Antibody variants against a DUF503 protein

The surface this antibody covers is mostly helical, with several lysines and an arginine set among hydrophobic and polar side chains, and loops that add a tryptophan and an aspartate. It belongs to a DUF503 domain-containing protein from Bacillota. All structures and binding effects described here are computed, and nothing has been measured.

Target sequence: MRVLIIKVYLRAQWVHSLKEKRMIIKSIISRLRNKFNVSVSEIDYQDIHKEMAIGIVAICGTAAIADSTMESIISFIEENTDATITNIECEKEVF

Starting heavy and light variable domains: VH: EVQLVQSGAEVKKPGSSVKVSCKASGGIFSNYAISWVRQAPGQGLEWMGAIDGKTGTTNYAQKFQGRVTITADESTSTAYMELSSLRSEDTAVYYCARQILISAALRYWGQGTLVTVSS VL: NFMLTQPHSVSESPGKTVTISCTRSSGSIDDNPVQWYQQRPGSAPTTVIYEAGNRPSGVPDRFSGSIDSSSNSASLTISGLKTEDEADYYCQSSDDSKEVLIFGGGTKLTVL

Predicted complex (target, then binder):
């Protein structure tokens, strides 16, 4: 059994206010929960207008499923927001 | 490049059904939804429903619940909208659009399909 | 669900600025991004604003979207008006679950 932990860092260059940023990140989090079997939250940059950090956790049965899940999540984010992914941190812990 | 190409115009009699197709190209079909929107002559845009490209889950506007059926064939990247029990007030242009799942935006639109219901 | 209310029509002269409002009847306008679509006569709609003020590639920067929480409304602002901006404009949002999409009634923009 693997625990997949992903931190995704994004920048929405067009955003002028924390309100606009929060609408975007709320939408990203909501759709990730609906599309994938994951726990997801904002993990940093709550006070920065253009920057977002999202933490994502999933339980995966195999290393292969963990890899494909990570790739699917990243592809989903890239196709469904114009916010730019600036960094990805990933860990796969065996239990 | 995302592109949505719809089937051609149709003329239908009252009480019949119409099925409009929407072939999507570009992007990964399972990562978005296809929404259907209609516009009667001289009127505004009216959302009819949508289908999730991966799960096949549908959501319909209450006005059309029971008359509209939206389906998809992932192997051909094609969505379909069927409207039954047609009336003259169903005369409209029917659009498909790629719905961005995160924002619920209709980012890319098909060219539209005119459906005329006349006796 | 809620309604989105737009003025039926607005007009302004070329080179000037126009603002089209979109007021949400219940719940908060802040809950979901508001999109804006342009529809020229005889054409399919095109997206001019989505994702909290984002413009698709090819949409001029004179188009901008904004939110006013106090009036529970969104606005589309078009500066430096051109005659080709004459079109119908629709706002759109969704419910919290993203299961239902809601359009405003549309606004006819006339450039005089």
């Amino acid at each position: 059994m693997r625990v997949l932990i992903i931190k995704v860092y994004l920048r929405a260059q067009w955003v002028h206010s924390l309100k606009e940023k929060r609408m975007i990140i709320k939408s990203i989090i909501s759709r990730l929960r609906n599309k994938f079997n994951v726990s997801v939250s904002e993990i940093d940059y709550q006070d920065i207008h253009k920057e977002m950090a999202i933490g994502i956790v999933a339980i995966c049965g195999t290393a292969a499923i963990a890899d494909s899940t990570m790739e699917s999540i990243i592809s989903f984010i890239e196709e469904n927001t114009d916010a730019t992914i600036t960094n990805i941190e990933c860990e796969k812990e065996v239990f | 490049e995302v592109q949505l190409v719809q089937s051609g115009a149709e003329v239908k009699k009252p009480g019949s059904s119409v099925k409009v197709s929407c072939k999507a190209s570009g992007g990964i079909f399972s990562n978005y939804a296809i929404s259907w929107v209609r516009q009667a002559p001289g009127q505004g845009l009216e959302w009819m429903g949508a289908i999730d490209g991966k799960t096949g889950t549908t959501n319909y506007a209450q006005k059309f619940q029971g008359r509209v059926t939206i389906t998809a064939d992932e192997s051909t990247s094609t969505a379909y909208m069927e409207l039954s029990s047609l009336r003259s007030e169903d005369t409209a242009v029917y659009y498909c659009a790629r719905q961005i799942l995160i924002s619920a935006a209709l980012r890319y639109w098909g060219q539209g399909t005119l459906v005329t219901v006349s006796s | 669900n809620f309604m989105l209310t737009q003025p039926h029509s607005v007009s302004e002269s070329p080179g000037k600025t126009v603002t089209i409002s979109c007021t949400r009847s219940s719940g908060s306008i802040d809950d979901n991004p508001v999109q804006w679509y342009q529809q020229r006569p005889g054409s399919a709609p095109t997206t001019v604003i989505y994702e909290a003020g984002n413009r698709p590639s090819g949409v001029p920067d004179r188009f901008s979207g904004s939110i006013d929480s106090s009036s529970n409304s969104a606005s589309l602002t078009i500066s430096g008006l051109k005659t080709e901006d004459e079109a119908d404009y629709y706002c759109q949002s969704s419910d919290d679950s993203k299961e239902v999409l809601i359009f405003g009634g549309g606004t006819k923009l006339t450039v005089l």

Residues are numbered sequentially along each chain, and each mutant is made from the best design so far.

1. What happens when light Asn54, in CDR-L2, is mutated to Met? The mutant ranks lower than the starting design. Asn54 rests against target Trp14 and Asp82 and hydrogen-bonds to the aspartate. Methionine cannot replace that bond, a plausible cause, although the mutant has no reliable pose to confirm it.

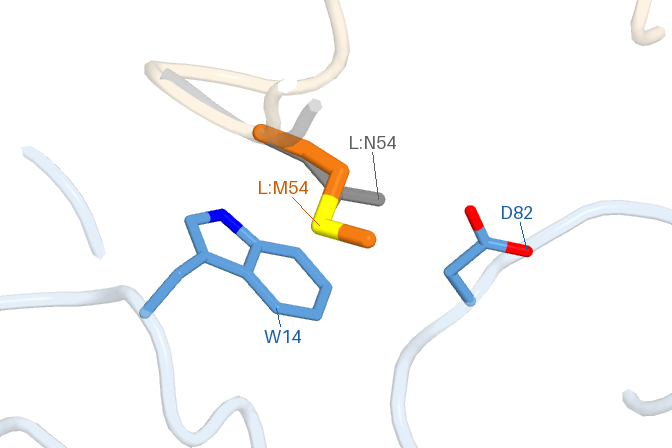
Light Asn54 to Met, with the old side chain gray, the new one orange, and target Trp14 and Asp82 blue. These views use one predicted model apiece and draw its polar contacts as dashes; the discussion ignores those that don't recur across predictions.

2. How does light Glu51 to Leu fare in the same loop? It is predicted to weaken binding. Glu51 touches target Trp14 and hydrogen-bonds to target Thr81 and the backbone of Asp82. Leucine's placement is uncertain, but losing those bonds probably outweighs removing a negative charge near that aspartate.

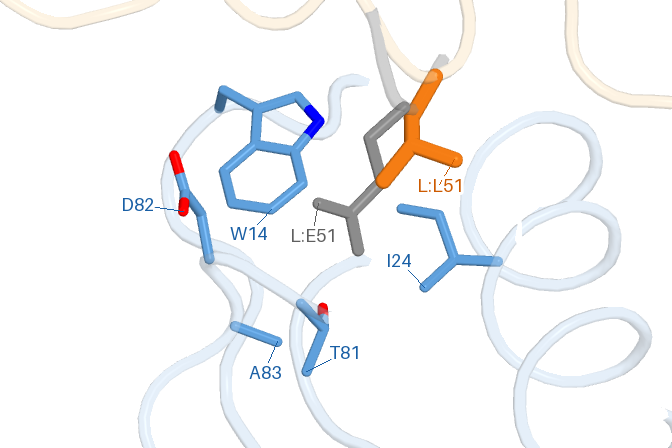
Light Glu51 to Leu, laid onto the earlier pose near target Trp14, Thr81 and Asp82.

3. What does light Asn32 to Asp do in CDR-L1? The mutant is inferior by the score. Asn32 only grazes target Met23, and no dependable pose emerges with aspartate. The mutation adds charge with little change in shape, and the contacts do not explain its cost.

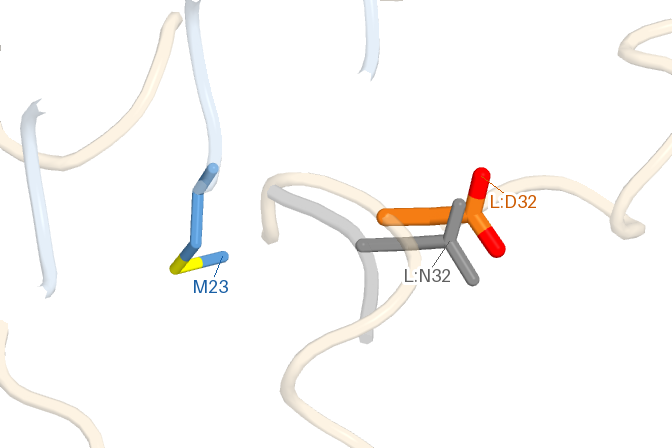
Light Asn32 to Asp beside target Met23.

4. Where does heavy Asn31 to Tyr, in CDR-H1, rank? It ranks below the starting design. Asn31 lies against target Phe76 and Glu79 and has a backbone hydrogen bond with target Asn80. An aromatic ring may be too bulky here, though the modelled complex is too uncertain to tell.

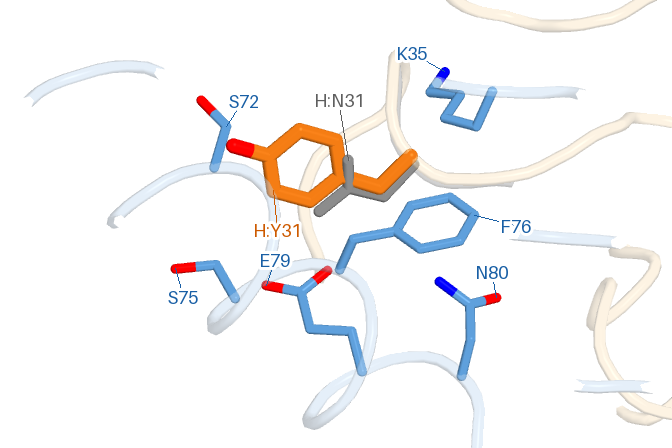
Heavy Asn31 to Tyr near target Phe76, Glu79 and Asn80.

5. What is the effect of light Ala52 to Ile in CDR-L2? Predicted binding weakens. Ala52 fits against target Glu20 and Ile24 and shares a backbone hydrogen bond with target Trp14. Isoleucine cannot be placed with confidence, and its branched side chain may need more room than the site offers.

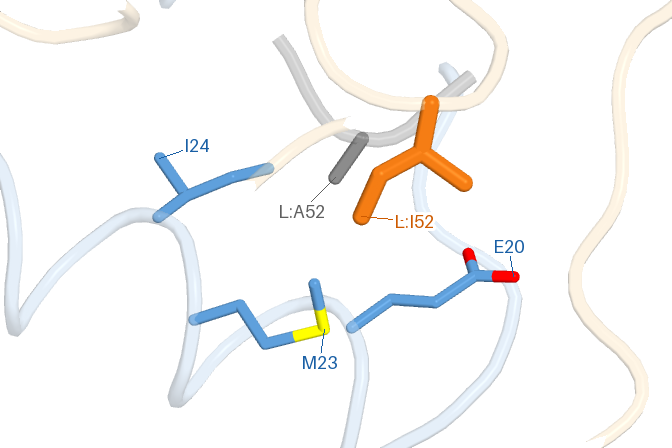
Light Ala52 to Ile facing target Glu20, Met23 and Ile24.

6. How does light Val34 to Leu, in CDR-L1, compare? By the score, it is inferior to the starting design. Val34 has only marginal contact with target Met23, and the mutant's binding mode is unresolved. The larger side chain might disturb the loop's own packing.

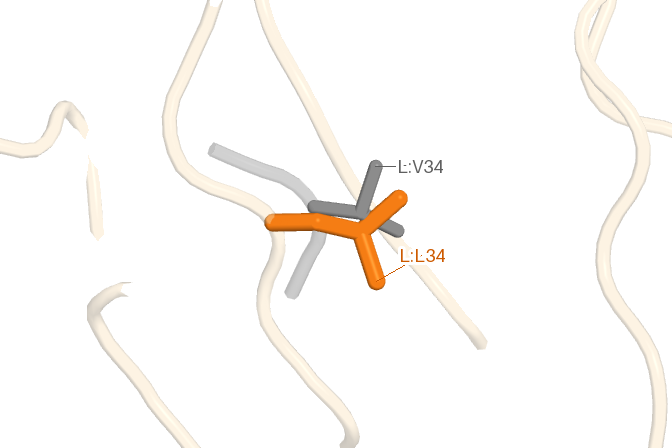
Light Val34 to Leu, with no target residue close enough to draw.

7. What follows from heavy Ile28 to Arg in CDR-H1? The mutant ranks about level with the starting design, which is kept. Packing against target Glu79 gives way to a backbone hydrogen bond with it. At target Arg31, light Lys98 gains a backbone hydrogen bond while heavy Leu101 loses its packing. These exchanges may roughly cancel.

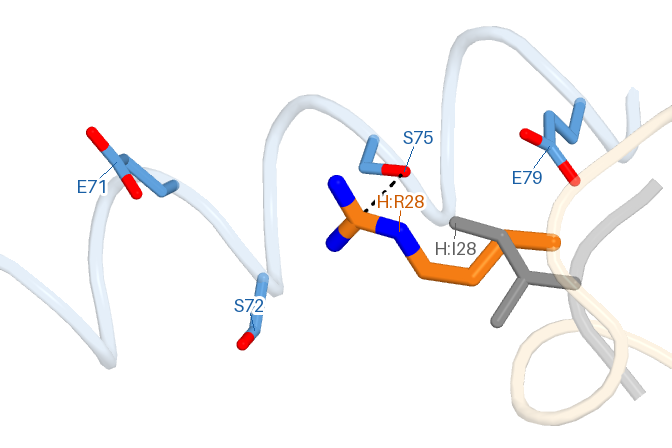
Heavy Ile28 to Arg near target Glu71, Ser75 and Glu79.

8. What about heavy Asn31 to Trp? It is predicted to weaken binding greatly. No trustworthy pose replaces asparagine's fit against target Phe76, Glu79 and Asn80. Taken with the tyrosine mutant, this suggests limited space, since the larger ring system carries the larger penalty.

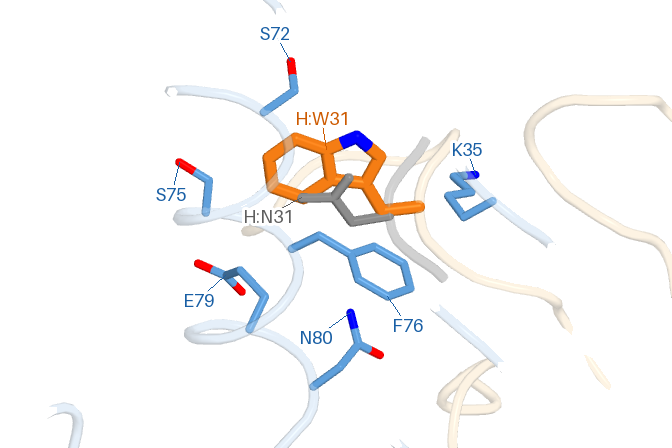
Heavy Asn31 to Trp near target Phe76, Glu79 and Asn80.

9. How does light Glu51 to His turn out? It ranks lower than the starting design. Histidine's contacts are uncertain, but its ring may be unable to reproduce glutamate's hydrogen bonds to target Thr81 and the Asp82 backbone. Since leucine also ranks lower, the position seems to need a particular polar geometry.

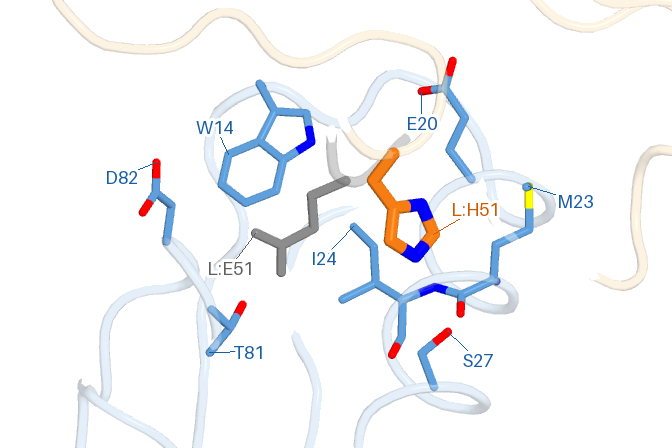
Light Glu51 to His, overlaid on the earlier pose near target Trp14, Thr81 and Asp82.

10. What comes of light Gly53 to Ile in CDR-L2? The mutant is far inferior by the score. Gly53 just brushes target Trp14, and the mutant yields no credible pose. Glycine can adopt backbone angles that isoleucine disfavors, so the mutation may distort or crowd a loop whose neighboring residues bond to the target.

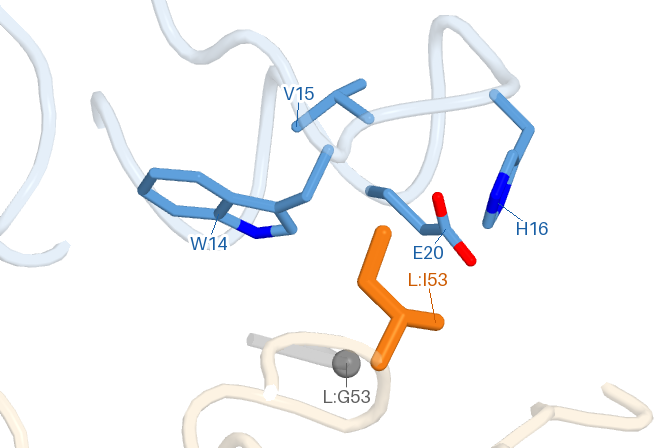
Light Gly53 to Ile, laid onto the earlier pose near target Trp14, His16 and Glu20.

11. Does light Ile29 to Leu, in CDR-L1, change the ranking? Yes, the mutant ranks lower. Ile29 scarcely reaches target Met23, and leucine's contacts cannot be assigned, so the interface offers no clear explanation. The different branching might shift nearby light Asp30 and Asp31, which engage target Lys19 and Lys26.

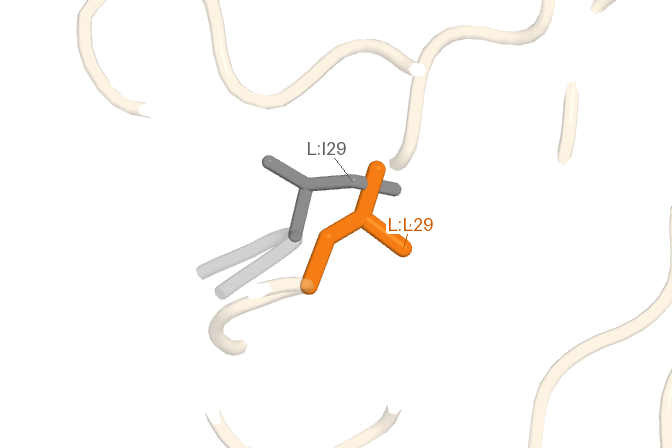
Light Ile29 to Leu on the earlier pose, with no target residue near enough to draw.

12. How does the design respond to heavy Ile102 to Trp in CDR-H3? Binding is predicted to weaken. Ile102 nestles among target Ser27, Ile28, Arg31, Phe76 and Asn80, spanning two helical stretches. Tryptophan is probably too large for that space, though its arrangement remains unsettled.

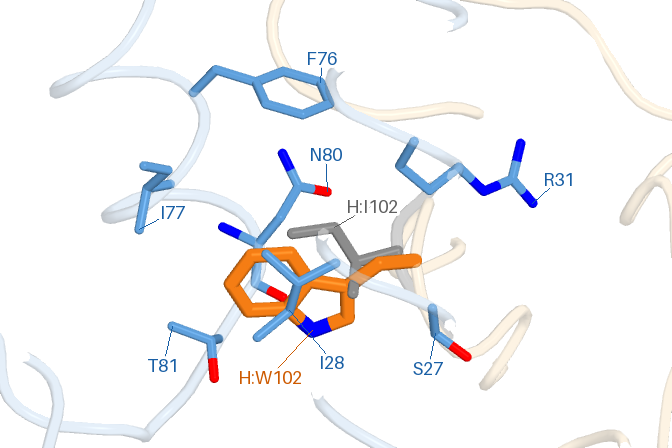
Heavy Ile102 to Trp among target Ser27, Ile28, Arg31, Phe76 and Asn80.

13. What does light Pro33 to Ile do in CDR-L1? It ranks higher than the starting design and becomes the best design so far. Both residues lie against target Met23. Light Ile67, in the framework, now also packs against target Lys19 and Met23, while light Asp30 loses its packing with that lysine. The gain may come from fuller hydrophobic cover of the methionine.

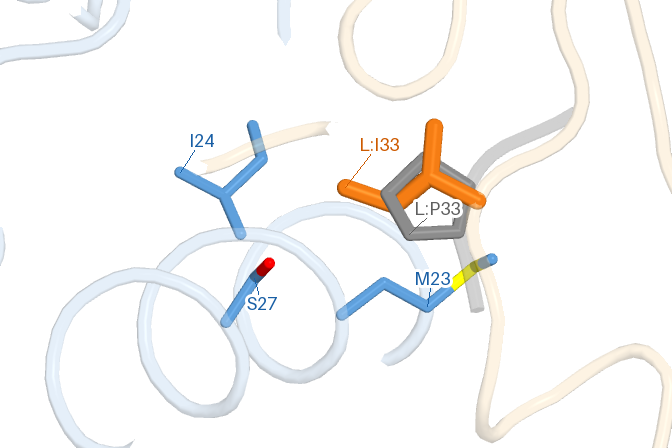
Light Pro33 to Ile beside target Met23, Ile24 and Ser27.

14. With light Ile33 in place, how does light Ala52 to Gly fare? It ranks far below the best design so far. The methyl group that meets target Glu20 and Ile24 is gone, and the pose becomes unreliable. Glycine may leave a gap and loosen the loop. With isoleucine also disfavored, alanine appears well sized for the site.

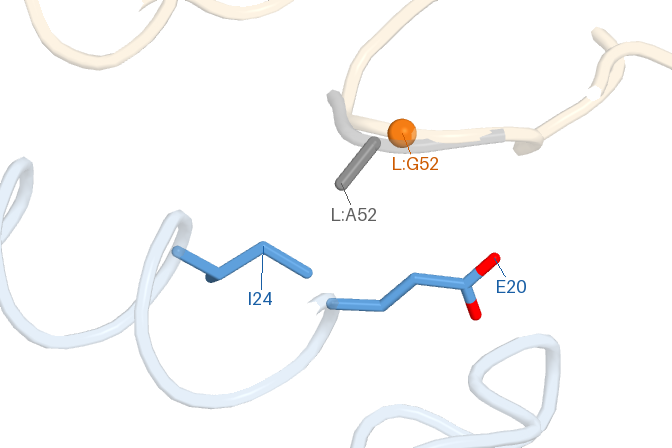
Light Ala52 to Gly facing target Glu20 and Ile24.

15. What is the result of heavy Gln99 to Ser in CDR-H3? Predicted binding weakens sharply. Gln99 makes only glancing contact with target Asn80, too little to explain the drop, and the mutant gives no firm pose. Glutamine may instead support the loop that presents heavy Leu101 and Ile102.

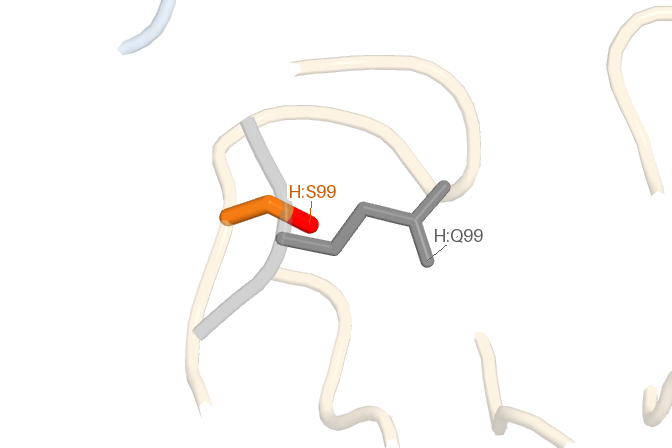
Heavy Gln99 to Ser on the earlier pose, with no target residue within drawing range.

16. How does heavy Ile100 to Leu, in the same loop, compare? It is superior by the score and is carried forward with light Ile33. Ile100 presses against target Asn80, whereas leucine only skims target Glu79 and Asn80. The contacts do not account for the gain, though leucine might suit the loop's shape better.

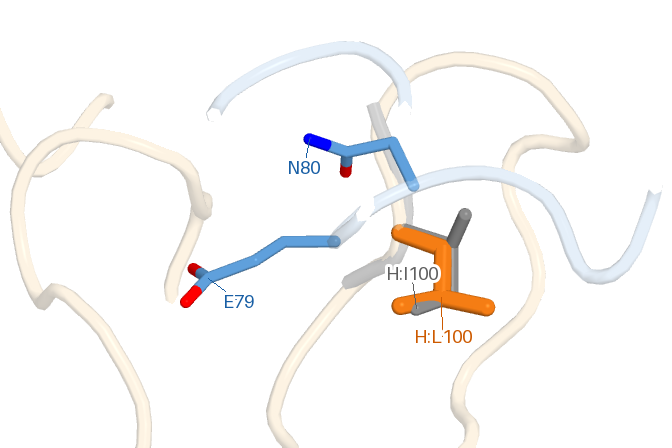
Heavy Ile100 to Leu near target Glu79 and Asn80.

17. What happens with heavy Ile102 to Leu? The mutant ranks lower than the best design so far. Leucine keeps the backbone hydrogen bond with target Ser27 and the packing against target Ser27, Ile28, Asn80 and Thr81, but no longer packs against Arg31 or Phe76. Light Lys98 also loses a backbone hydrogen bond to target Arg31. Alongside the tryptophan result, this suggests that both size and branching matter.

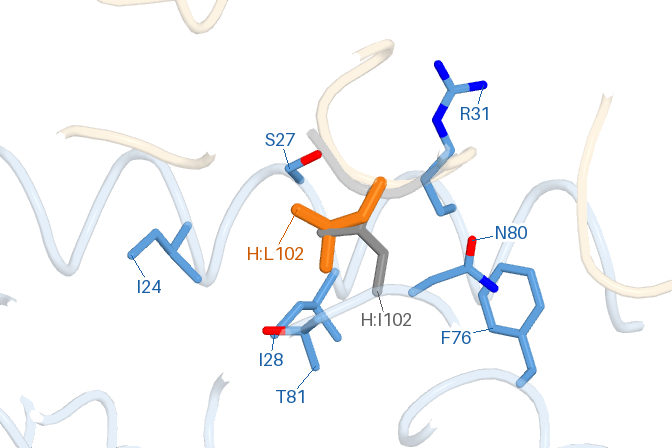
Heavy Ile102 to Leu among target Ser27, Ile28, Arg31, Phe76 and Asn80.

18. What is the effect of heavy Lys54 to Asp in CDR-H2? It is predicted to strengthen binding greatly, and it is kept. Heavy Lys54 lies against target Lys35, whereas aspartate forms a salt bridge with it. Heavy Leu101 gains packing against target Arg31, while heavy Asp52 loses its own bridge to target Lys35 and light Tyr50 loses its hydrogen bond and packing with target Asp82. Replacing a like charge with an opposite one probably outweighs those losses.

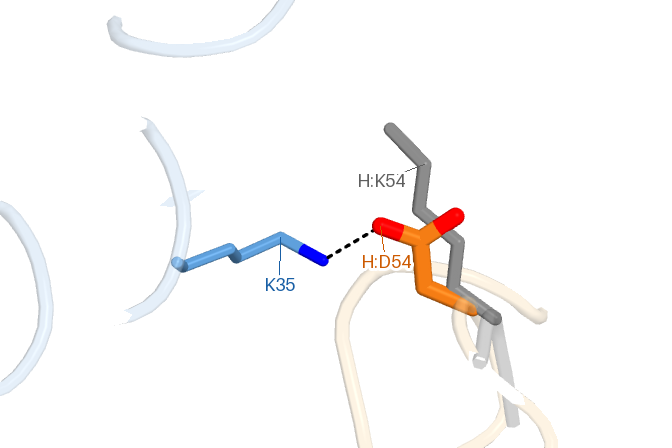
Heavy Lys54 to Asp beside target Lys35.

The best design overall combines light Pro33 to Ile, heavy Ile100 to Leu and heavy Lys54 to Asp. It ranks far higher than the starting design, and its interface is predicted with confidence.

Final sequences: VH: EVQLVQSGAEVKKPGSSVKVSCKASGGIFSNYAISWVRQAPGQGLEWMGAIDGDTGTTNYAQKFQGRVTITADESTSTAYMELSSLRSEDTAVYYCARQLLISAALRYWGQGTLVTVSS VL: NFMLTQPHSVSESPGKTVTISCTRSSGSIDDNIVQWYQQRPGSAPTTVIYEAGNRPSGVPDRFSGSIDSSSNSASLTISGLKTEDEADYYCQSSDDSKEVLIFGGGTKLTVL

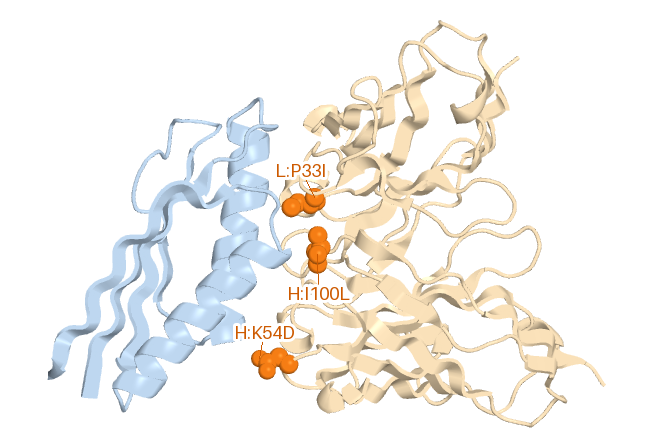
The final complex, with the target pale blue, the antibody pale orange, and side chains that differ from the start as orange spheres.

Against this target, the predictions favor acidic residues opposite its lysines: heavy Asp54 at target Lys35, light Asp30 at target Lys19 and light Asp31 at target Lys26. They also favor closely fitted aliphatic side chains, with heavy Leu101 and Ile102 against target Arg31 and Phe76, and light Ile33 and Ile67 over target Met23. In CDR-H3, leucine is preferred to isoleucine at heavy 100, and the reverse holds at heavy 102.

Around target Trp14, Thr81 and Asp82, the predictions prefer hydrogen-bonding light Glu51 and Asn54, with small Ala52 and Gly53 between them. They disfavor aromatic bulk at heavy 31 and 102, and lysine at heavy 54. They also favor keeping heavy Gln99 and light Ile29, Asn32 and Val34, which hardly meet the target, yet whose tested replacements all rank lower.